# Mutations at the interface of a minibinder and an EexN family lipoprotein

The target is an EexN family lipoprotein, or possibly one domain of it. Its binding site consists of a helical face and the extended loop that precedes it. All structures and binding effects described here are computed, not measured.

Target sequence: MMPSHKAHCGLLIAFLTLFMTACSSNPPVTPPSDLLNDCPHAAAPDRTNAGLANYVKAEQDALDNCNADKAALRAWASKISPAS

Starting minibinder, 76 residues: GTFKRVVELVRDGRPEEIPDVVREYKREVDDPDEFRQFALDVMAFLLKAADDSPDPDLAERAVAAAAEVMDILQAN

This is the structural model for those sequences.
Amino acid sequence: MMPSHKAHCGLLIAFLTLFMTACSSNPPVTPPSDLLNDCPHAAAPDRTNAGLANYVKAEQDALDNCNADKAALRAWASKISPAS
Amino acid sequence: GTFKRVVELVRDGRPEEIPDVVREYKREVDDPDEFRQFALDVMAFLLKAADDSPDPDLAERAVAAAAEVMDILQAN
């Protein structure tokens, strides 16, 4: 008869130890990377009324996008945290 | 609050004093994005006041004040 119930026992122990280490493999929870971008800055404009107005608009648009990203990040954070 | 002082300075024909108000606010606020929003709101107000002003000297000084506020904002 073929050897060895020890080979089967070794396989089961190896499988169980592999299963136990696999149970701890959950990755850390990290925020979506597309919400972590730096807020861009507009280039310095001509110092005329029109140049400064264009700069203000560009900076306000950039800040609005950054605030939208922060709002999405807060929403993400609230989903991964048990509420109340 | 602080934006009300900006409005009062323009009303009183003293837009050149507004950059000092912005510098004071910069020291008080912790959040750089909150400061950026304030500084941009001040610039927008000054540029609109310049457009609306019948006095070309006040309009020019308001645009110059807006440019100085931009310089404070860009020093961040």
């Amino acid at each position: 008869m073929m050897p060895s119930h020890k080979a089967h026992c070794g396989l089961l122990i190896a499988f169980l130890t592999l299963f136990m280490t696999a149970c701890s493999s959950n990755p850390p929870v990290t925020p979506p990377s597309d919400l972590l971008n730096d807020c861009p800055h507009a280039a310095a404009p001509d110092r005329t009324n029109a140049g400064l107005a264009n700069y203000v608009k560009a900076e306000q648009d950039a800040l609005d996008n950054c605030n939208a990203d922060k709002a999405a990040l807060r929403a993400w954070a609230s989903k991964i945290s048990p509420a109340s | 609050g602080t934006f009300k002082r900006v409005v009062e300075l323009v009303r009183d024909g003293r837009p050149e004093e507004i950059p000092d108000v912005v510098r004071e606010y910069k020291r008080e606020v912790d959040d750089p994005d909150e400061f950026r929003q304030f500084a941009l709101d001040v610039m927008a107000f000054l540029l609109k006041a310049a457009d609306d002003s019948p006095d070309p000297d006040l309009a020019e000084r308001a645009v110059a004040a807006a440019a100085e506020v931009m310089d404070i904002l860009q020093a961040n």

On the target, L52, Y55, V56 and L63 form a nonpolar strip along the helix, bordered by N49, E59, Q60 and K70, while the loop presents H41, P45 and R47. The binder meets this surface with its third helix (contacts from D33 to D51) and its fourth (V63 to L73). Each mutant is made from, and compared with, the best design so far, called the parent.

## M43F and A67W

Binder M43 lies against target L52, Y55 and V56, and binder A67 meets the same L52 from the fourth helix. With both made aromatic, computed binding goes down sharply. The model finds no reliable placement for the mutant, possibly because two rings overcrowd the space around target L52. The starting design remains the parent.

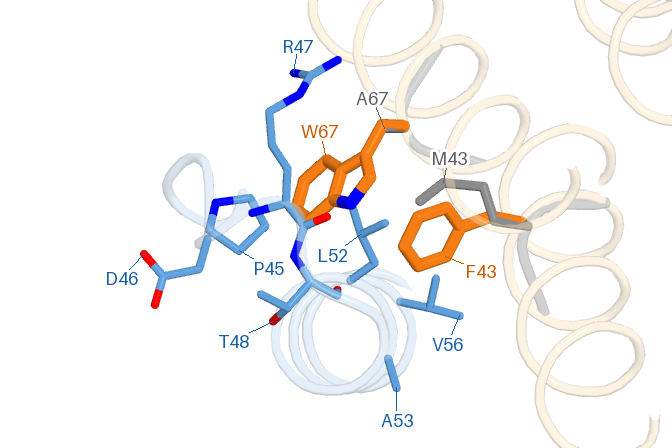
A67W and M43F are overlaid on the parent's pose, with old side chains gray, new ones orange and target residues, including R47, L52 and V56, blue. Each close-up shows one of several predicted models, with close polar atoms joined by dashes; the text counts only contacts that most of the models share.

## D41E, L47V and A67P

Binder D41 grazes target Q60, L47 covers target N49, L52 and A53, and A67 rests on target L52. The triple mutant is predicted to bind far more weakly, with no dependable pose, and is dropped. Proline may disrupt the fourth helix, although its effect cannot be separated from the others.

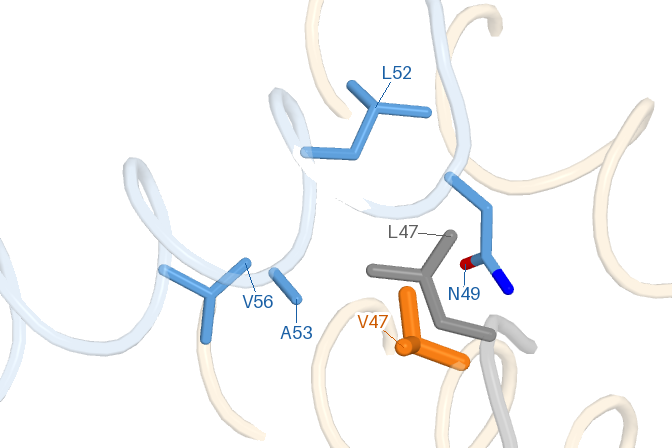
L47V is shown beside target N49, L52, A53 and V56.

## R36L, L40F and D41S

Binder R36 hydrogen-bonds to the target's H41 and P40 backbone and pairs with its E59. Nearby, L40 sits against target E59 and Q60, and D41 brushes that glutamine. Predicted affinity is much lower after the three substitutions, and the docking is uncertain. Leucine cannot supply arginine's polar bonds, which may account for part of the loss.

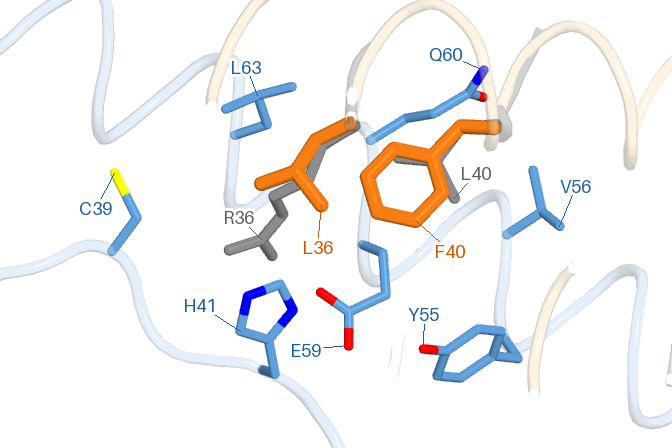
L40F and R36L appear with target H41, E59, Q60 and L63.

## M43F, A67T and E68A

Binder M43 and A67, both on target L52, change together with E68, which only skims target R47. The modelled interaction gets weaker, and no trustworthy pose emerges. The drop is smaller than when M43F accompanies A67W, which would fit limited room at binder position 67, though E68A also differs.

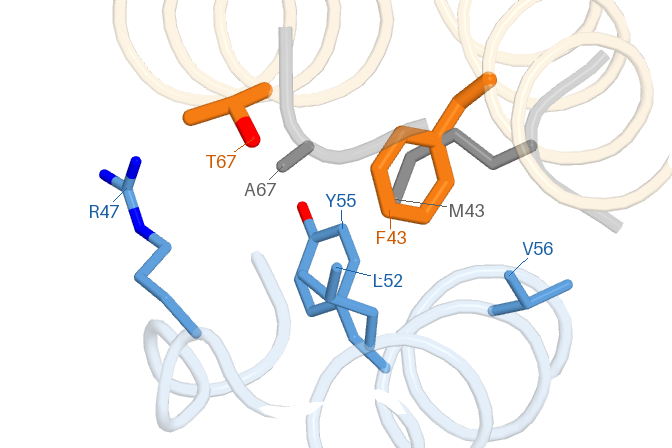
M43F and A67T are drawn with target R47, L52, Y55 and V56.

## L47N and E68F

An amide replaces binder L47, which touches target N49, L52 and A53, and a ring replaces E68 at the fringe of target R47. Computed binding goes up, and this mutant becomes the parent.

Binder N47 hydrogen-bonds to both the backbone and side chain of target N49 while staying against target A53. Elsewhere, binder Q37 gains a hydrogen bond to target Q60, and R36 loses one to target H41. Since F68 hardly engages the target, the pairing of two asparagines is the likelier cause, but neither mutation is tested alone.

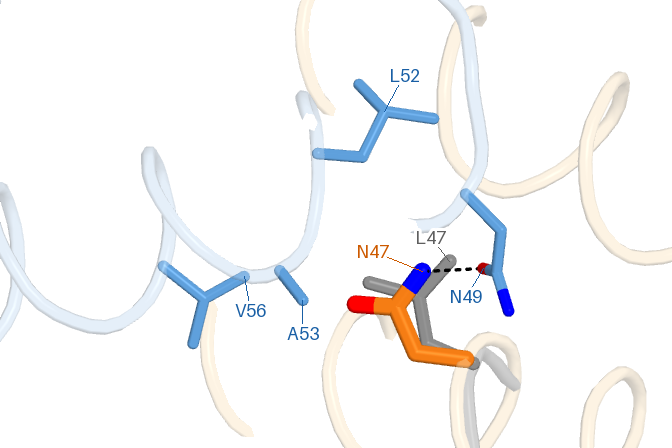
L47N is shown among target N49, L52, A53 and V56.

## D51T and A67E

Binder D51 hydrogen-bonds to target N49, and A67 now nestles against target R47 and L52. With threonine and glutamate in their places, the design is much less likely to bind, by the model, and has no clear pose. Threonine may miss the hydrogen bond, and glutamate may be too large and polar for the site beside target L52.

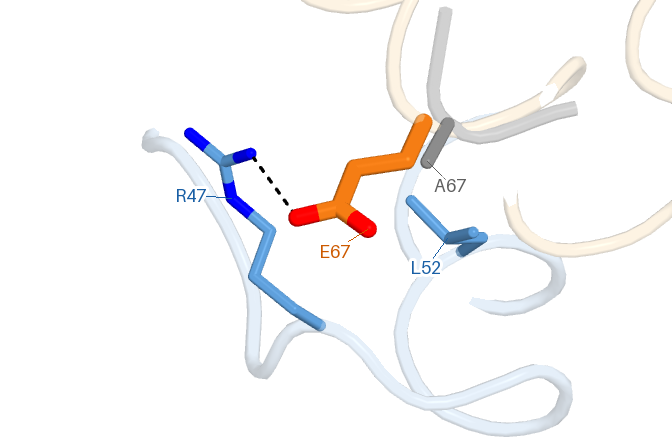
A67E appears next to target R47 and L52.

## D33L and M70A

Binder D33 touches target L63 and forms a salt bridge with target K70, while binder M70 lies across target P45, L52 and Y55. The mutant with leucine and alanine here is predicted to bind more tightly, and both mutations are carried forward.

Binder L33 contacts target C39, L63 and C66, a nonpolar patch that plausibly suits it better than a carboxylate. A70 retains only target Y55, but binder R36, L73 and Q74 all gain hydrogen bonds with target H41. The smaller residue may let the fourth helix settle nearer the loop, though the two contributions are not separated.

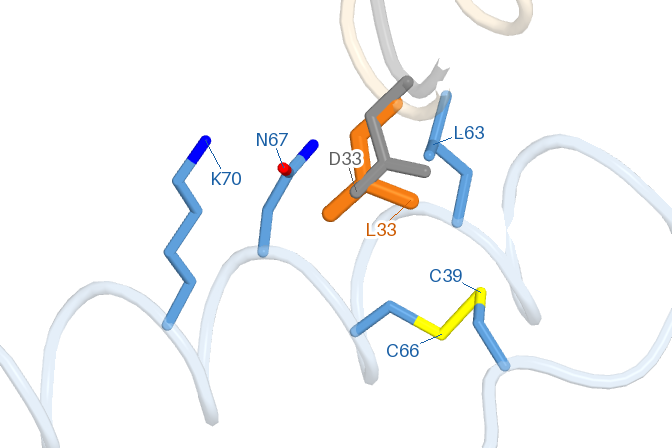
D33L is drawn with target C39, L63, C66 and K70.

## L40F and A50I

Binder L40 is now surrounded by target V56, E59, Q60 and L63, whereas A50 scarcely reaches target N49. When both are enlarged, predicted affinity is much lower and the pose becomes unreliable. Both mutants containing L40F fare badly, suggesting that the ring fits poorly where leucine sits.

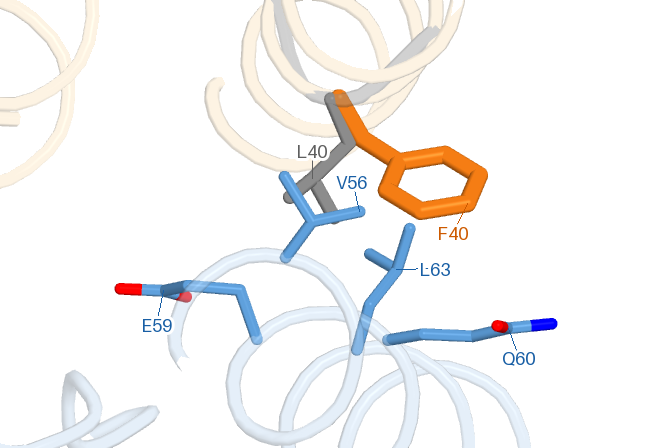
L40F is shown with target V56, E59, Q60 and L63.

## A50M and Q74R

Binder A50 sits at the edge of target N49, and Q74 hydrogen-bonds with target H41, A42 and Y55. With methionine and arginine substituted, computed binding is essentially unchanged, so the parent stays.

M50 reaches target N49, and R74 keeps the glutamine's hydrogen bonds while touching target A44. However, hydrogen bonds from binder N47 to target N49 and from binder L73 to target H41 disappear, so gains and losses may cancel.

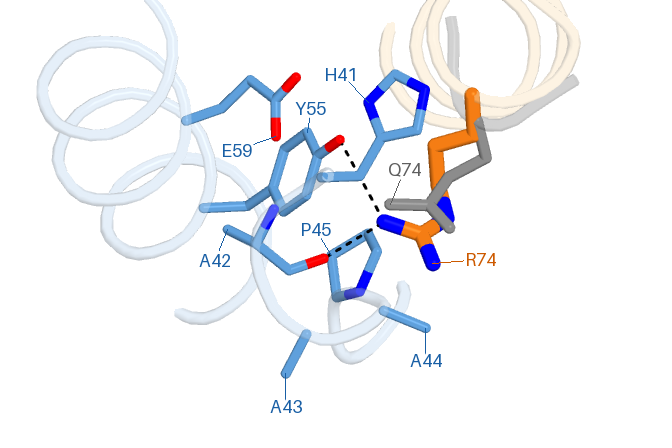
Q74R appears beside target H41, A42, A44 and Y55.

## A44I and L73K

Binder A44 makes slight contact with target V56, and L73 leans on target E59 and has a backbone hydrogen bond with target H41. The modelled interaction gets far weaker in this mutant.

The new contacts look favorable and do not explain a loss this large: I44 meets target V56, and K73 bonds to target H41, Y55 and E59. The cost may lie elsewhere, since binder R36 and N47 lose hydrogen bonds to target H41 and N49, and M43 leaves target L52.

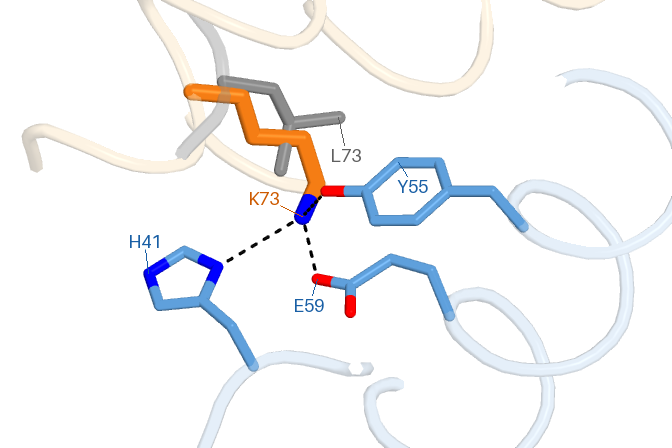
L73K is drawn with target H41, Y55 and E59.

## L40N, D51Q and F68D

These mutations replace binder L40 in the middle of the helical contact, D51 with its hydrogen bond to target N49, and F68 on the margin of target R47. Computed binding goes down steeply, leaving no credible pose. One plausible cause is that asparagine cannot reproduce leucine's nonpolar contact with target V56 and L63.

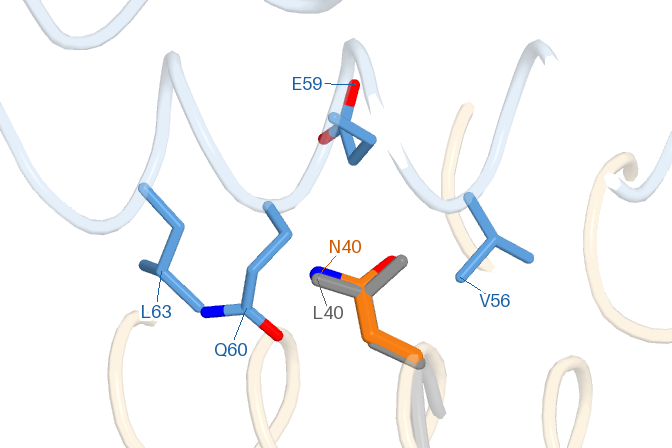
L40N is overlaid on the parent's pose near target V56, E59, Q60 and L63.

## R36E, Q37M and A66V

Binder R36 now hydrogen-bonds to the target's C39 backbone and H41, Q37 bonds to target Q60, and A66 grazes target L52. The mutant is predicted to bind much more weakly and cannot be placed with confidence. Glutamate probably suffers near target E59 and cannot donate a hydrogen bond to the loop, while methionine lacks glutamine's amide.

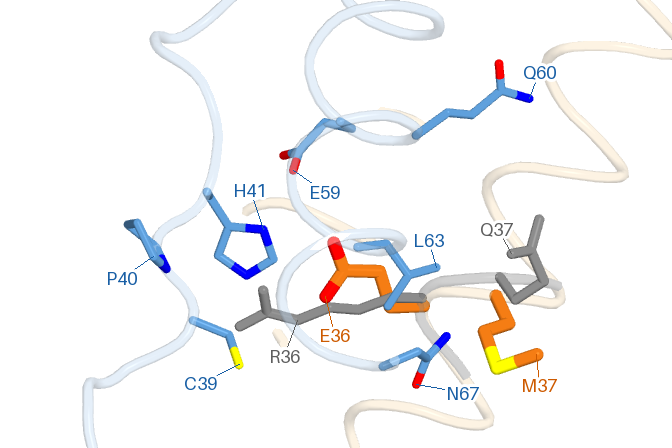
R36E and Q37M are shown with target C39, H41, E59 and Q60.

## N47D, D51S and A66K

Binder N47 and D51 both hydrogen-bond to target N49, and A66 lies just within reach of target L52. Predicted affinity is far lower with all three changed, and the binding geometry is unresolved. Aspartate lacks asparagine's side-chain donor and serine is short, so the hold on target N49 may fail; lysine may also crowd target L52.

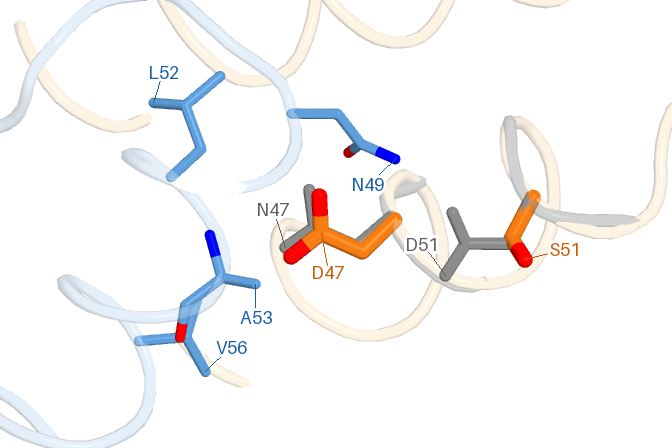
N47D and D51S are superimposed on the parent's pose beside target N49, L52 and A53.

## A66V and D71L

Binder A66 lightly touches target L52, and D71 forms a salt bridge with target R47. With valine and leucine here, the design is far less likely to bind, by the model, and lacks a dependable pose. Loss of the charge pair is a likely factor, but every mutant that enlarges A66 also does poorly.

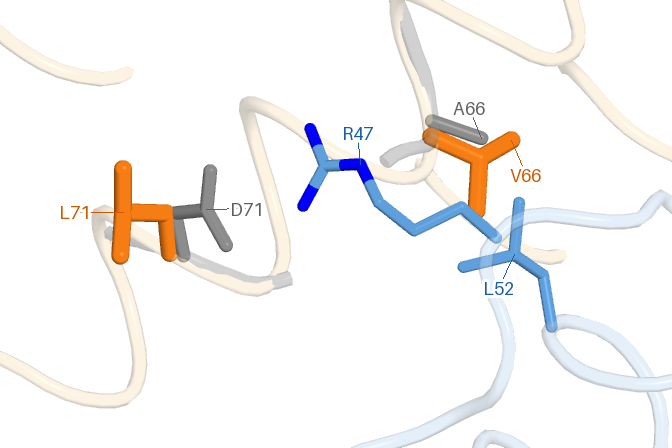
D71L and A66V are laid onto the parent's pose with target R47 and L52.

## L33Y, A50V and N76S

Binder L33 occupies the patch of target C39, L63 and C66, while A50 and the terminal N76 make only glancing contact with target N49 and H41, respectively. The modelled interaction gets stronger, making this mutant the parent.

Y33 keeps the leucine's contacts and extends to target K70, V50 rests on target N49, and S76 forms a backbone hydrogen bond with target H41. Each adds a contact at the rim of the interface, so the benefit may be shared.

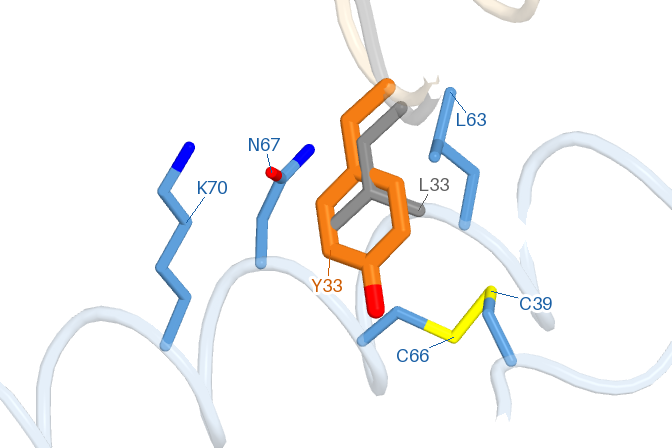
L33Y appears with target C39, L63, C66 and K70.

## Y33W and Q37T

Binder Y33 spans target C39, L63, C66 and K70, and Q37 bonds to target Q60 while touching target L63. Computed binding goes down markedly with tryptophan and threonine in their places.

W33 loses target C66, and T37 no longer reaches target Q60. Binder R36 trades its hydrogen bond to target H41 for a salt bridge with target E59, and binder D31 loses its pairing with target K70. The larger ring, the shorter neighbor or both appear to unsettle this end of the interface.

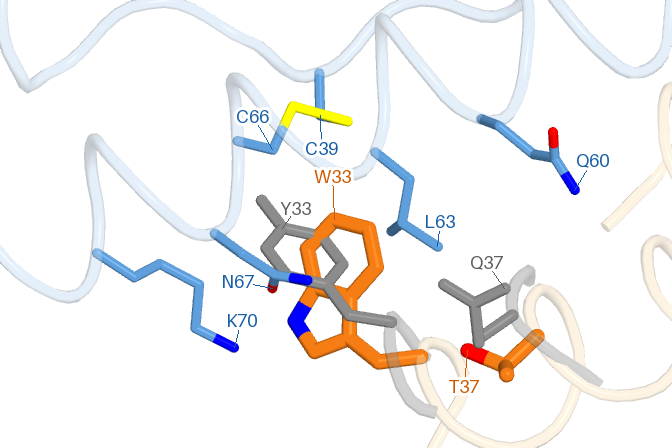
Y33W and Q37T are drawn with target C39, Q60, L63, C66 and K70.

## R36W, M43W and L73E

Binder R36 holds the target loop at C39 and H41, M43 covers the nonpolar strip, and L73 contacts target H41 and E59. This mutant is predicted to bind far more weakly, with no reliable docking. The tryptophans may be too bulky, and the new glutamate may repel target E59.

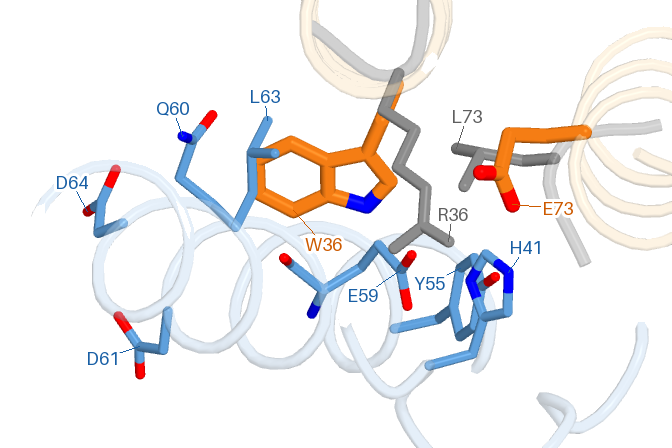
R36W and L73E are overlaid on the parent's pose near target H41, Y55, E59 and L63.

## R36N and M43V

Shorter side chains replace binder R36, on target C39, H41 and L63, and binder M43, on target L52, Y55 and V56. Predicted affinity is much lower, and the pose is uncertain. Although one residue stays polar and the other nonpolar, they may lack the length to reach their partners.

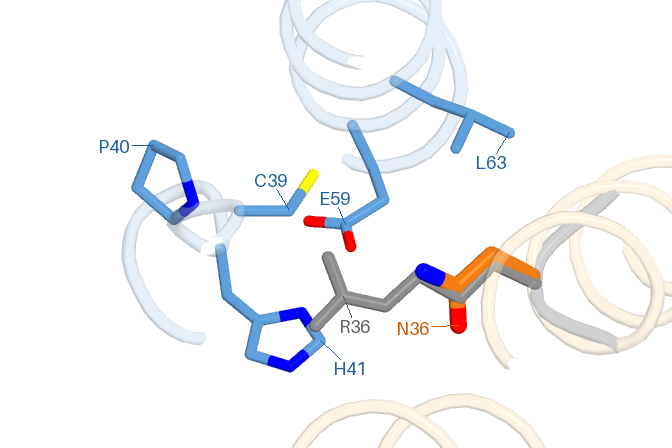
R36N is superimposed on the parent's pose with target C39, H41, E59 and L63.

## R36H, V63Q and L73N

Binder R36 and L73 both engage target H41, while V63 lies against target T48 and N49 at the other end of the site. The modelled interaction gets much weaker, no convincing pose remains, and the parent is retained. Histidine probably cannot match arginine's reach, and the two amides may give up useful packing.

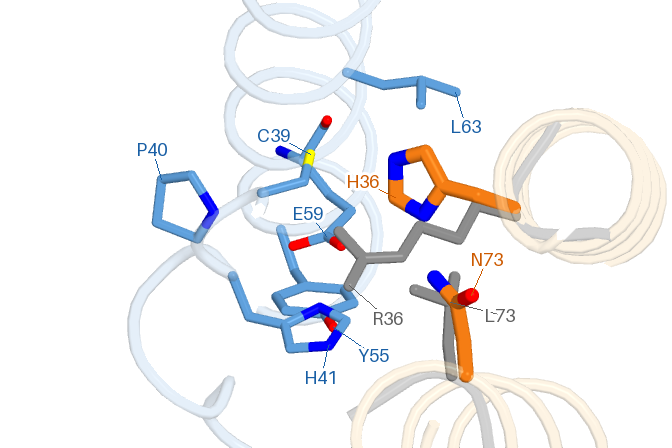
R36H and L73N are laid onto the parent's pose beside target C39, H41, Y55 and E59.

## The final design and what the target favors

The best design overall is the L33Y, A50V and N76S mutant. Relative to the start it carries D33Y, L47N, A50V, E68F, M70A and N76S. Its predicted affinity is far higher than the starting design's, and its interface is modelled with confidence.

Final sequence: GTFKRVVELVRDGRPEEIPDVVREYKREVDDPYEFRQFALDVMAFLNKAVDDSPDPDLAERAVAAAAFVADILQAS

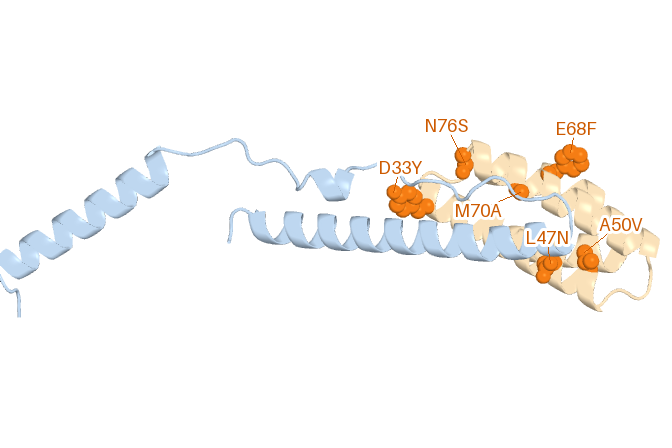
The whole final complex is shown with the target pale blue, the binder pale orange and side chains that differ from the start as orange spheres.

The predictions favor a center of medium-sized nonpolar side chains, with binder L40 and M43 on the target strip from L52 to L63, and small alanines at binder positions 66, 67 and 70. At binder position 33, they favor leucine or tyrosine against target C39, L63 and C66.

Around this center, the favored design has polar anchors. Binder R36 and Q74 hydrogen-bond to the target loop around H41, Q37 bonds to target Q60, N47 and D51 hold target N49, and D71 pairs with target R47.

The predictions argue against aromatic residues at binder positions 40 and 43, larger residues at 66 and 67, polar or charged replacements for L40 or L73, and loss of R36, Q37, D51 or D71. Because every mutant combines mutations, these preferences for single positions remain inferences, best supported where the pattern recurs, as it does for R36.